Side-chain swaps in a nanobody designed against adenosine 5'-phosphosulfate reductase

Target, adenosine 5'-phosphosulfate reductase: MTVLIDILKDHRTTEGAARAAHLSDAWEHLTAQEILQKAIHEQFVGDITLSSSFGADSAALLHMVGQIEPDLPVLFLDTDRHFFQTLQYRDELAARLGLKNVINLKADESEAADEDAKGTLWRTNPDACCDLRKVRPLSRFMDGYGAWISGRKRHQSATRAKLPIVEFDGRHFKINPLATWTSDDVEAYFKNHDLPPHPLVEQGFPSIGCFTCTKPVAAGEDARSGRWAGTEKVECGIHNPIYGGDGI

Starting nanobody (numbered sequentially along the chain): QVKLEESGGGSVQTGGSLRLTCAASGRSFRYLSFGWFRQAPGKEREFVSGINVRGEPTGYADSVKGRFTISRDNAKNTVDLQMNSLKPEDTAIYYCAAKEGIRGLRREEAYLYWGQGTQVTVSS

All structures and outcomes below were predicted by computer, and none was measured in the laboratory.

Trial 1. The first swap changed the nanobody's tyrosine 31 to methionine. In CDR1, the tyrosine had rested against the target's Glu69, Asp71, Leu72 and Pro73. Predicted binding was about the same, and the parent sequence was kept. Met31 lost Leu72 but still reached the other three residues, suggesting that a flexible nonpolar chain could stand in for the ring.

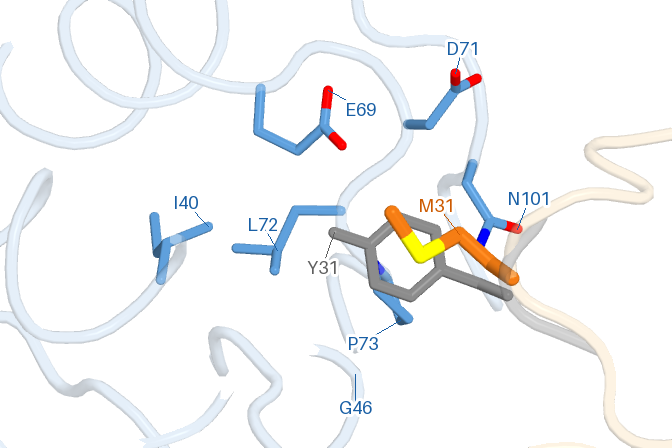
Tyrosine 31 to methionine near the target's Glu69, Asp71, Leu72 and Pro73, with the old side chain in gray, the new one in orange and target residues in blue. The close-ups each come from a single predicted structure, whose polar contacts are dashed; the description keeps to bonds found in a majority of the models.

Trial 2. Valine 53, which only grazed the target's Gly46 from CDR2, was changed to leucine. The variant came out far behind in the prediction and was dropped. The model could not place it reliably on the target, and the valine's marginal contact did not explain so large a loss.

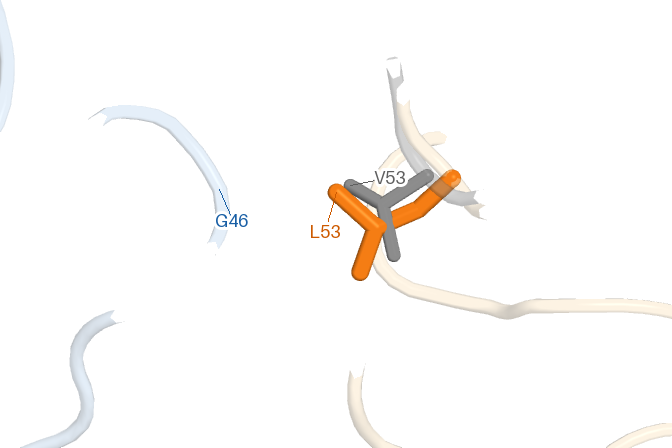
Valine 53 to leucine, with the target's Gly46.

Trial 3. A change of tyrosine 31 to tryptophan enlarged the ring lying on the target's Glu69, Asp71, Leu72 and Pro73. The variant scored level with the parent sequence, which stayed in place. Trp31 kept all four contacts and also reached the target's Gly46 and Ile48. The site apparently had room for a larger aromatic group, but the wider footprint brought no clear benefit.

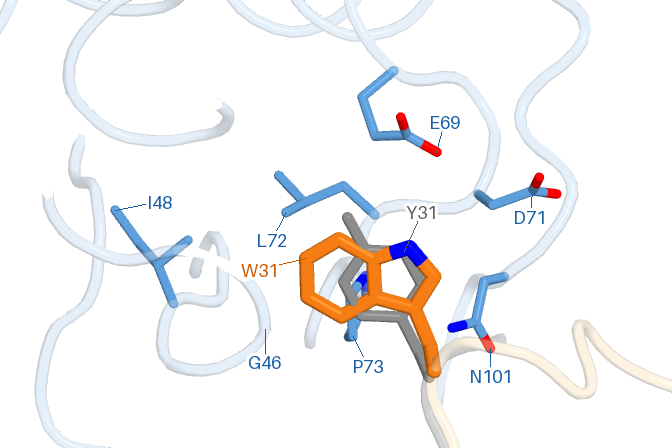
Tyrosine 31 to tryptophan, with the target's Gly46, Ile48, Glu69, Asp71, Leu72 and Pro73.

Trial 4. In CDR1, arginine 27 was changed to phenylalanine. The arginine had lain along Asn101 and Ile103, at a strand of the target. This variant was predicted to bind worse and was not kept. Phe27 left both residues and merely brushed the target's Lys100, while the nanobody's Val53 settled against Gly46. A rigid ring probably could not follow the strand as the long, flexible arginine had.

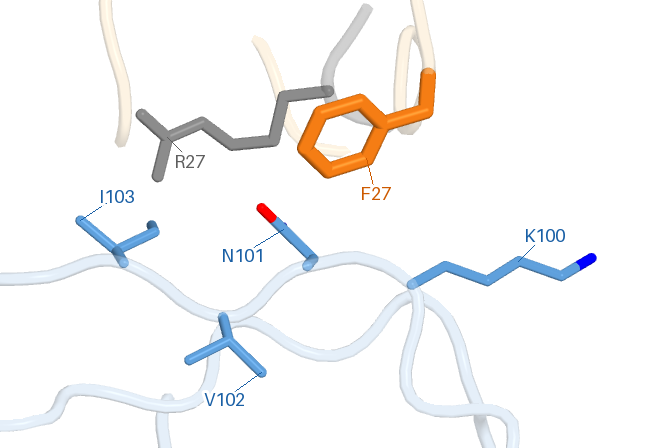
Arginine 27 to phenylalanine, with the target's Lys100, Asn101, Val102 and Ile103.

Trial 5. The next swap, glycine 101 to histidine, altered a CDR3 residue whose backbone was hydrogen-bonded to the target's Tyr145. By the model, the variant was far less likely to bind, and it was discarded. No dependable bound structure emerged. The loop may have approached the target too closely to fit a ring, or needed a backbone shape that glycine adopts most easily.

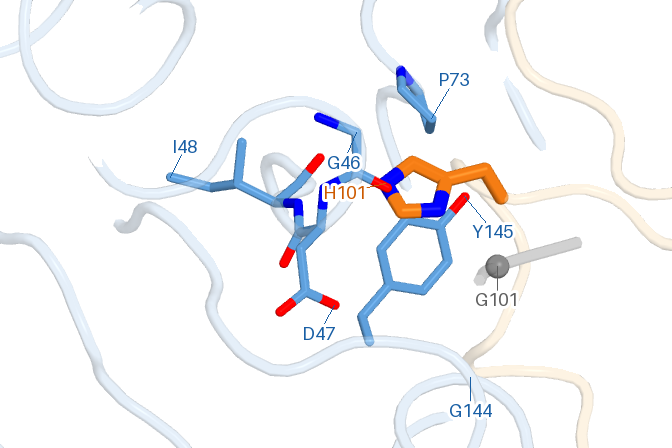
Glycine 101 to histidine, laid onto the parent's pose, with the target's Asp47, Pro73, Gly144 and Tyr145.

Trial 6. Changing tyrosine 31 to arginine put a positive charge where the ring had met the target's Glu69, Asp71, Leu72 and Pro73. Predicted binding was much weaker, so the tyrosine remained. The variant had no convincing placement on the target. Despite the two acidic neighbors, the position seemed to depend on nonpolar packing, perhaps because the nanobody's Arg30 already paired with both acids.

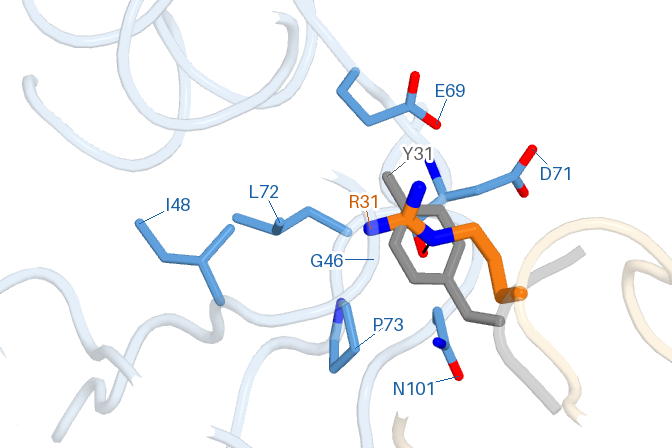
Tyrosine 31 to arginine, with the target's Glu69, Asp71, Leu72 and Pro73.

Trial 7. A swap of tyrosine 31 to asparagine set a short, neutral amide in place of the ring covering the target's Glu69, Asp71, Leu72 and Pro73. The variant scored far below the parent sequence and was set aside. Its position on the target was uncertain. Asparagine was probably too small and polar to cover the patch as tyrosine, methionine and tryptophan had.

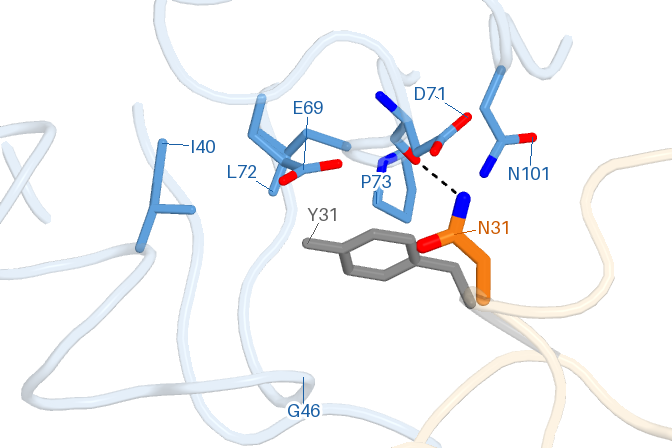
Tyrosine 31 to asparagine, with the target's Glu69, Asp71, Leu72 and Pro73.

Trial 8. The CDR1 residue that formed salt bridges with the target's Glu69 and Asp71 was changed, arginine 30 to glutamine. The result came out behind in the prediction and was not carried forward. The model gave no trustworthy complex. Glutamine can donate hydrogen bonds but has no charge, so the loss of both salt bridges was the likely cause.

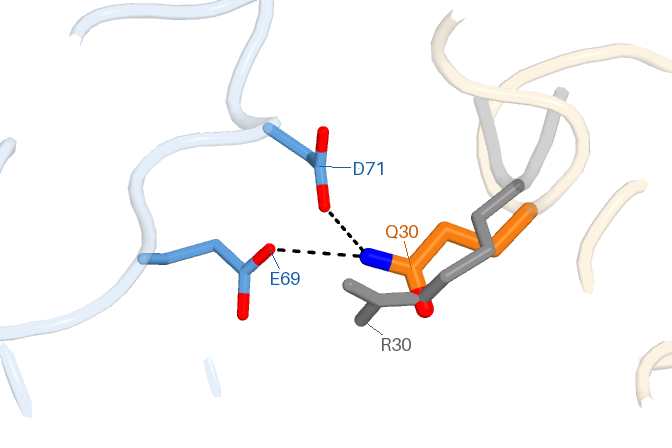
Arginine 30 to glutamine, with the target's Glu69 and Asp71.

Trial 9. With tyrosine 31 to lysine, a flexible chain ending in an amine replaced the ring that touched the target's Glu69, Asp71, Leu72 and Pro73. The variant was predicted to bind far worse, leaving the parent sequence unchanged. No reliable binding arrangement was found. Since the similarly flexible methionine had been tolerated, the charged tip was the probable liability, as with arginine.

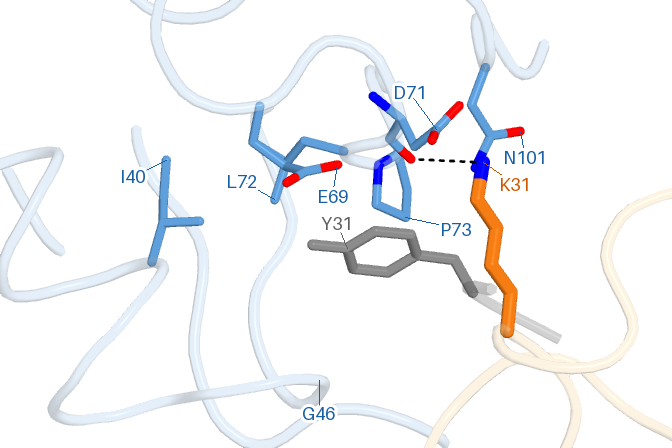
Tyrosine 31 to lysine, with the target's Glu69, Asp71, Leu72 and Pro73.

Trial 10. Changing glycine 101 to tyrosine added an aromatic side chain where the CDR3 backbone bonded to the target's Tyr145. This variant fell far behind in the prediction and was dropped. It could not be positioned with any certainty. Together with histidine, this suggested that the loop had little tolerance for bulk here, although no small side chain was tested.

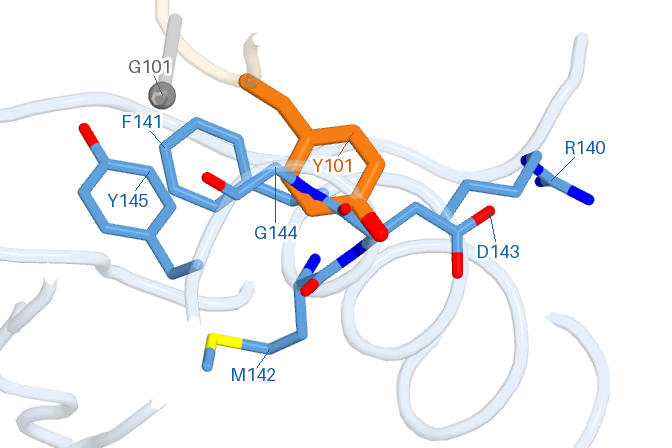
Glycine 101 to tyrosine, laid onto the parent's pose, with the target's Phe141, Asp143, Gly144 and Tyr145.

Trial 11. Further along CDR3, alanine 110 was changed to leucine. The alanine had made no consistent contact with the target. Predicted binding was stronger, and the variant became the parent sequence. Leu110 rested on Asp143 in a target helix. The nanobody's Arg107 also gained a salt bridge to Asp143, and its Ile102 reached the target's Gly46. The longer side chain probably bridged a gap and helped seat the whole loop.

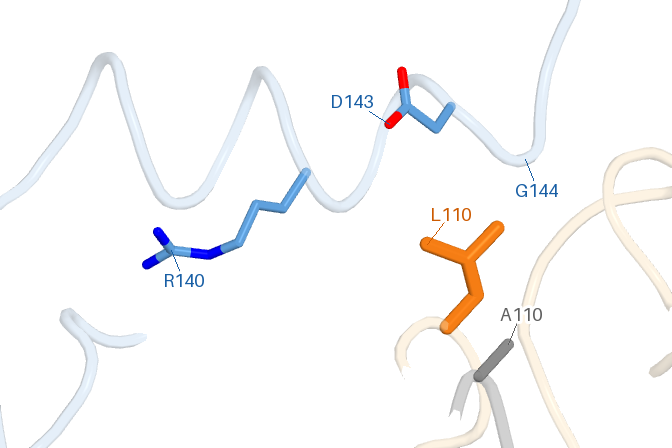
Alanine 110 to leucine, with the target's Arg140, Asp143 and Gly144.

Trial 12. On the Leu110 parent, glutamate 100 was changed to arginine. This CDR3 glutamate had sat against the target's Ile103, Phe141 and Tyr145. The model rated the variant much less likely to bind, and it was discarded. Arg100 touched the same three residues, but CDR1 loosened. The nanobody's Arg27 lost its contact with Ile103 and its hydrogen bond to the Val102 backbone, and its Ser28 lost a hydrogen bond to Asp71. A long, positive side chain on this largely nonpolar patch may have crowded or repelled Arg27.

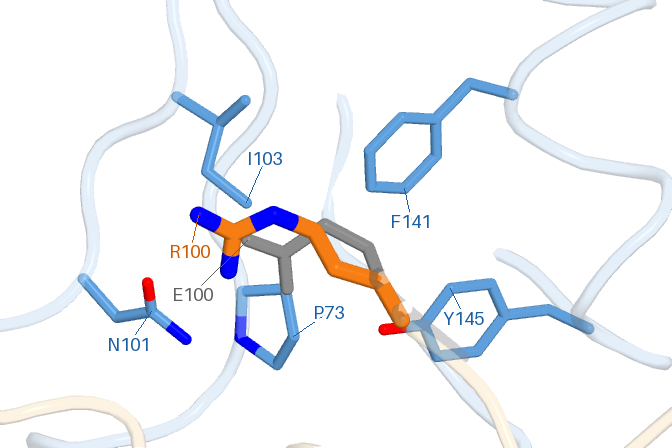
Glutamate 100 to arginine, with the target's Ile103, Phe141 and Tyr145.

Trial 13. The swap of valine 53 to leucine was repeated, now with Leu110 present. The valine still made only glancing contact with the target's Gly46. The variant scored above the parent sequence and replaced it. Leu53 lay against Gly46, whose lack of a side chain leaves the backbone accessible, and the nanobody's Leu110 additionally met the target's Arg140. The same swap had fared far worse in trial 2, when residue 110 was alanine. The extra reach may have helped only once CDR3 was better anchored, though the contacts did not establish this.

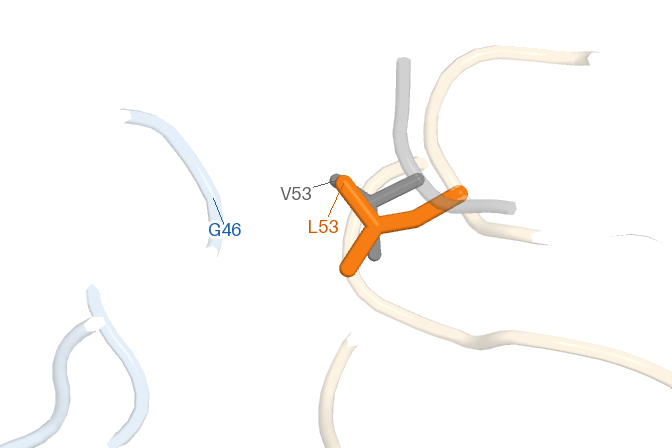
Valine 53 to leucine in the Leu110 parent, with the target's Gly46.

Trial 14. In the parent carrying Leu53 and Leu110, glutamate 100 was changed to proline. The glutamate had been in contact with the target's Ile103, Phe141 and Tyr145. The variant came out ahead in the prediction and was carried forward. Pro100 had the same partners, so new contacts did not account for the gain. A compact, uncharged ring plausibly suited this patch better than glutamate or arginine, and it may also have stiffened CDR3.

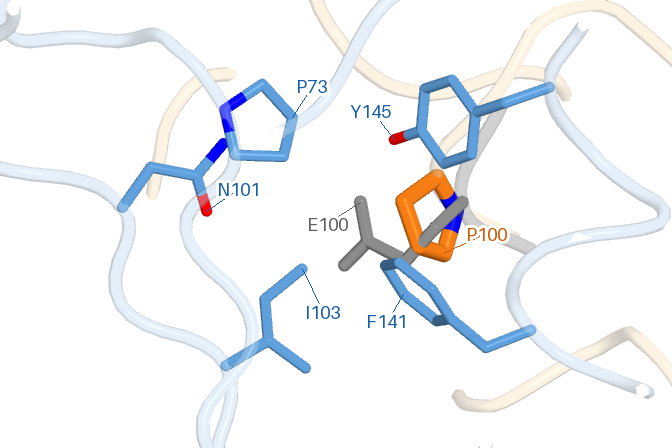
Glutamate 100 to proline, with the target's Ile103, Phe141 and Tyr145.

Trial 15. A swap of leucine 110 to glycine removed the side chain lying on the target's Arg140 and Asp143. Predicted binding was weaker, and the leucine was retained. Gly110 made no lasting contact, and the nanobody's Ile102 came away from Gly46. A new hydrogen bond from its Tyr31 to the target's Glu69 did not compensate. As with alanine, the residue was probably too small to brace CDR3 against the helix.

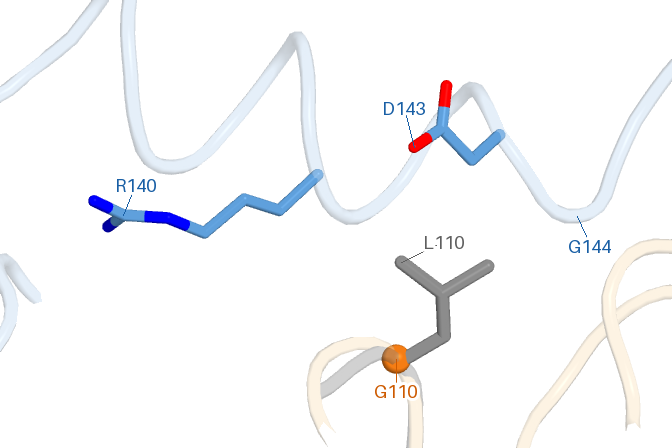
Leucine 110 to glycine, with the target's Arg140, Asp143 and Gly144.

The best design was that of trial 14, combining alanine 110 to leucine, valine 53 to leucine and glutamate 100 to proline. It was predicted to bind far better than the starting nanobody, with a confidently modelled interface.

Final nanobody: QVKLEESGGGSVQTGGSLRLTCAASGRSFRYLSFGWFRQAPGKEREFVSGINLRGEPTGYADSVKGRFTISRDNAKNTVDLQMNSLKPEDTAIYYCAAKPGIRGLRREELYLYWGQGTQVTVSS

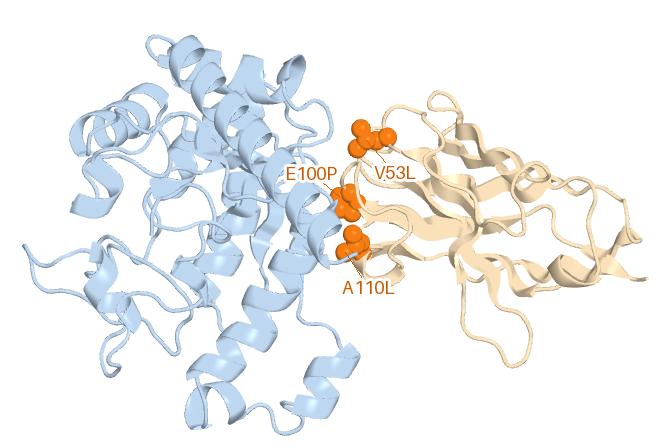
The whole final complex, with the target in pale blue, the nanobody in pale orange and the side chains that differ from the start as orange spheres.

For this target, the predictions favored a CDR1 that combined charge with packing. The nanobody's Arg30 paired with the target's Glu69 and Asp71, and its Arg27 hydrogen-bonded to Asn101 and the Val102 backbone. Position 31 needed a sizeable aromatic or nonpolar side chain over the target's Pro73, with tyrosine, methionine and tryptophan performing alike.

In CDR3, the predictions favored compact proline at 100 against the target's Ile103, Phe141 and Tyr145, glycine at 101 for the backbone bond to Tyr145, and leucine at 110 against Arg140 and Asp143. In CDR2, leucine at 53 was favored over the target's Gly46, but only with Leu110 present.

Other nanobody residues supported the modelled interface but were never varied. Ser28 bonded to the target's Asp71, Arg54 to the Val45 backbone, and Ile102 and Arg103 to the Gly144 backbone. Arg103 and Arg107 formed salt bridges with Asp47 and Asp143, respectively, and Glu109 rested on Arg140.

The nanobody changes that the predictions disfavored were phenylalanine at 27, loss of the charge at 30, a positive or short polar side chain at 31, arginine at 100, a bulky ring at 101 and a very small residue at 110.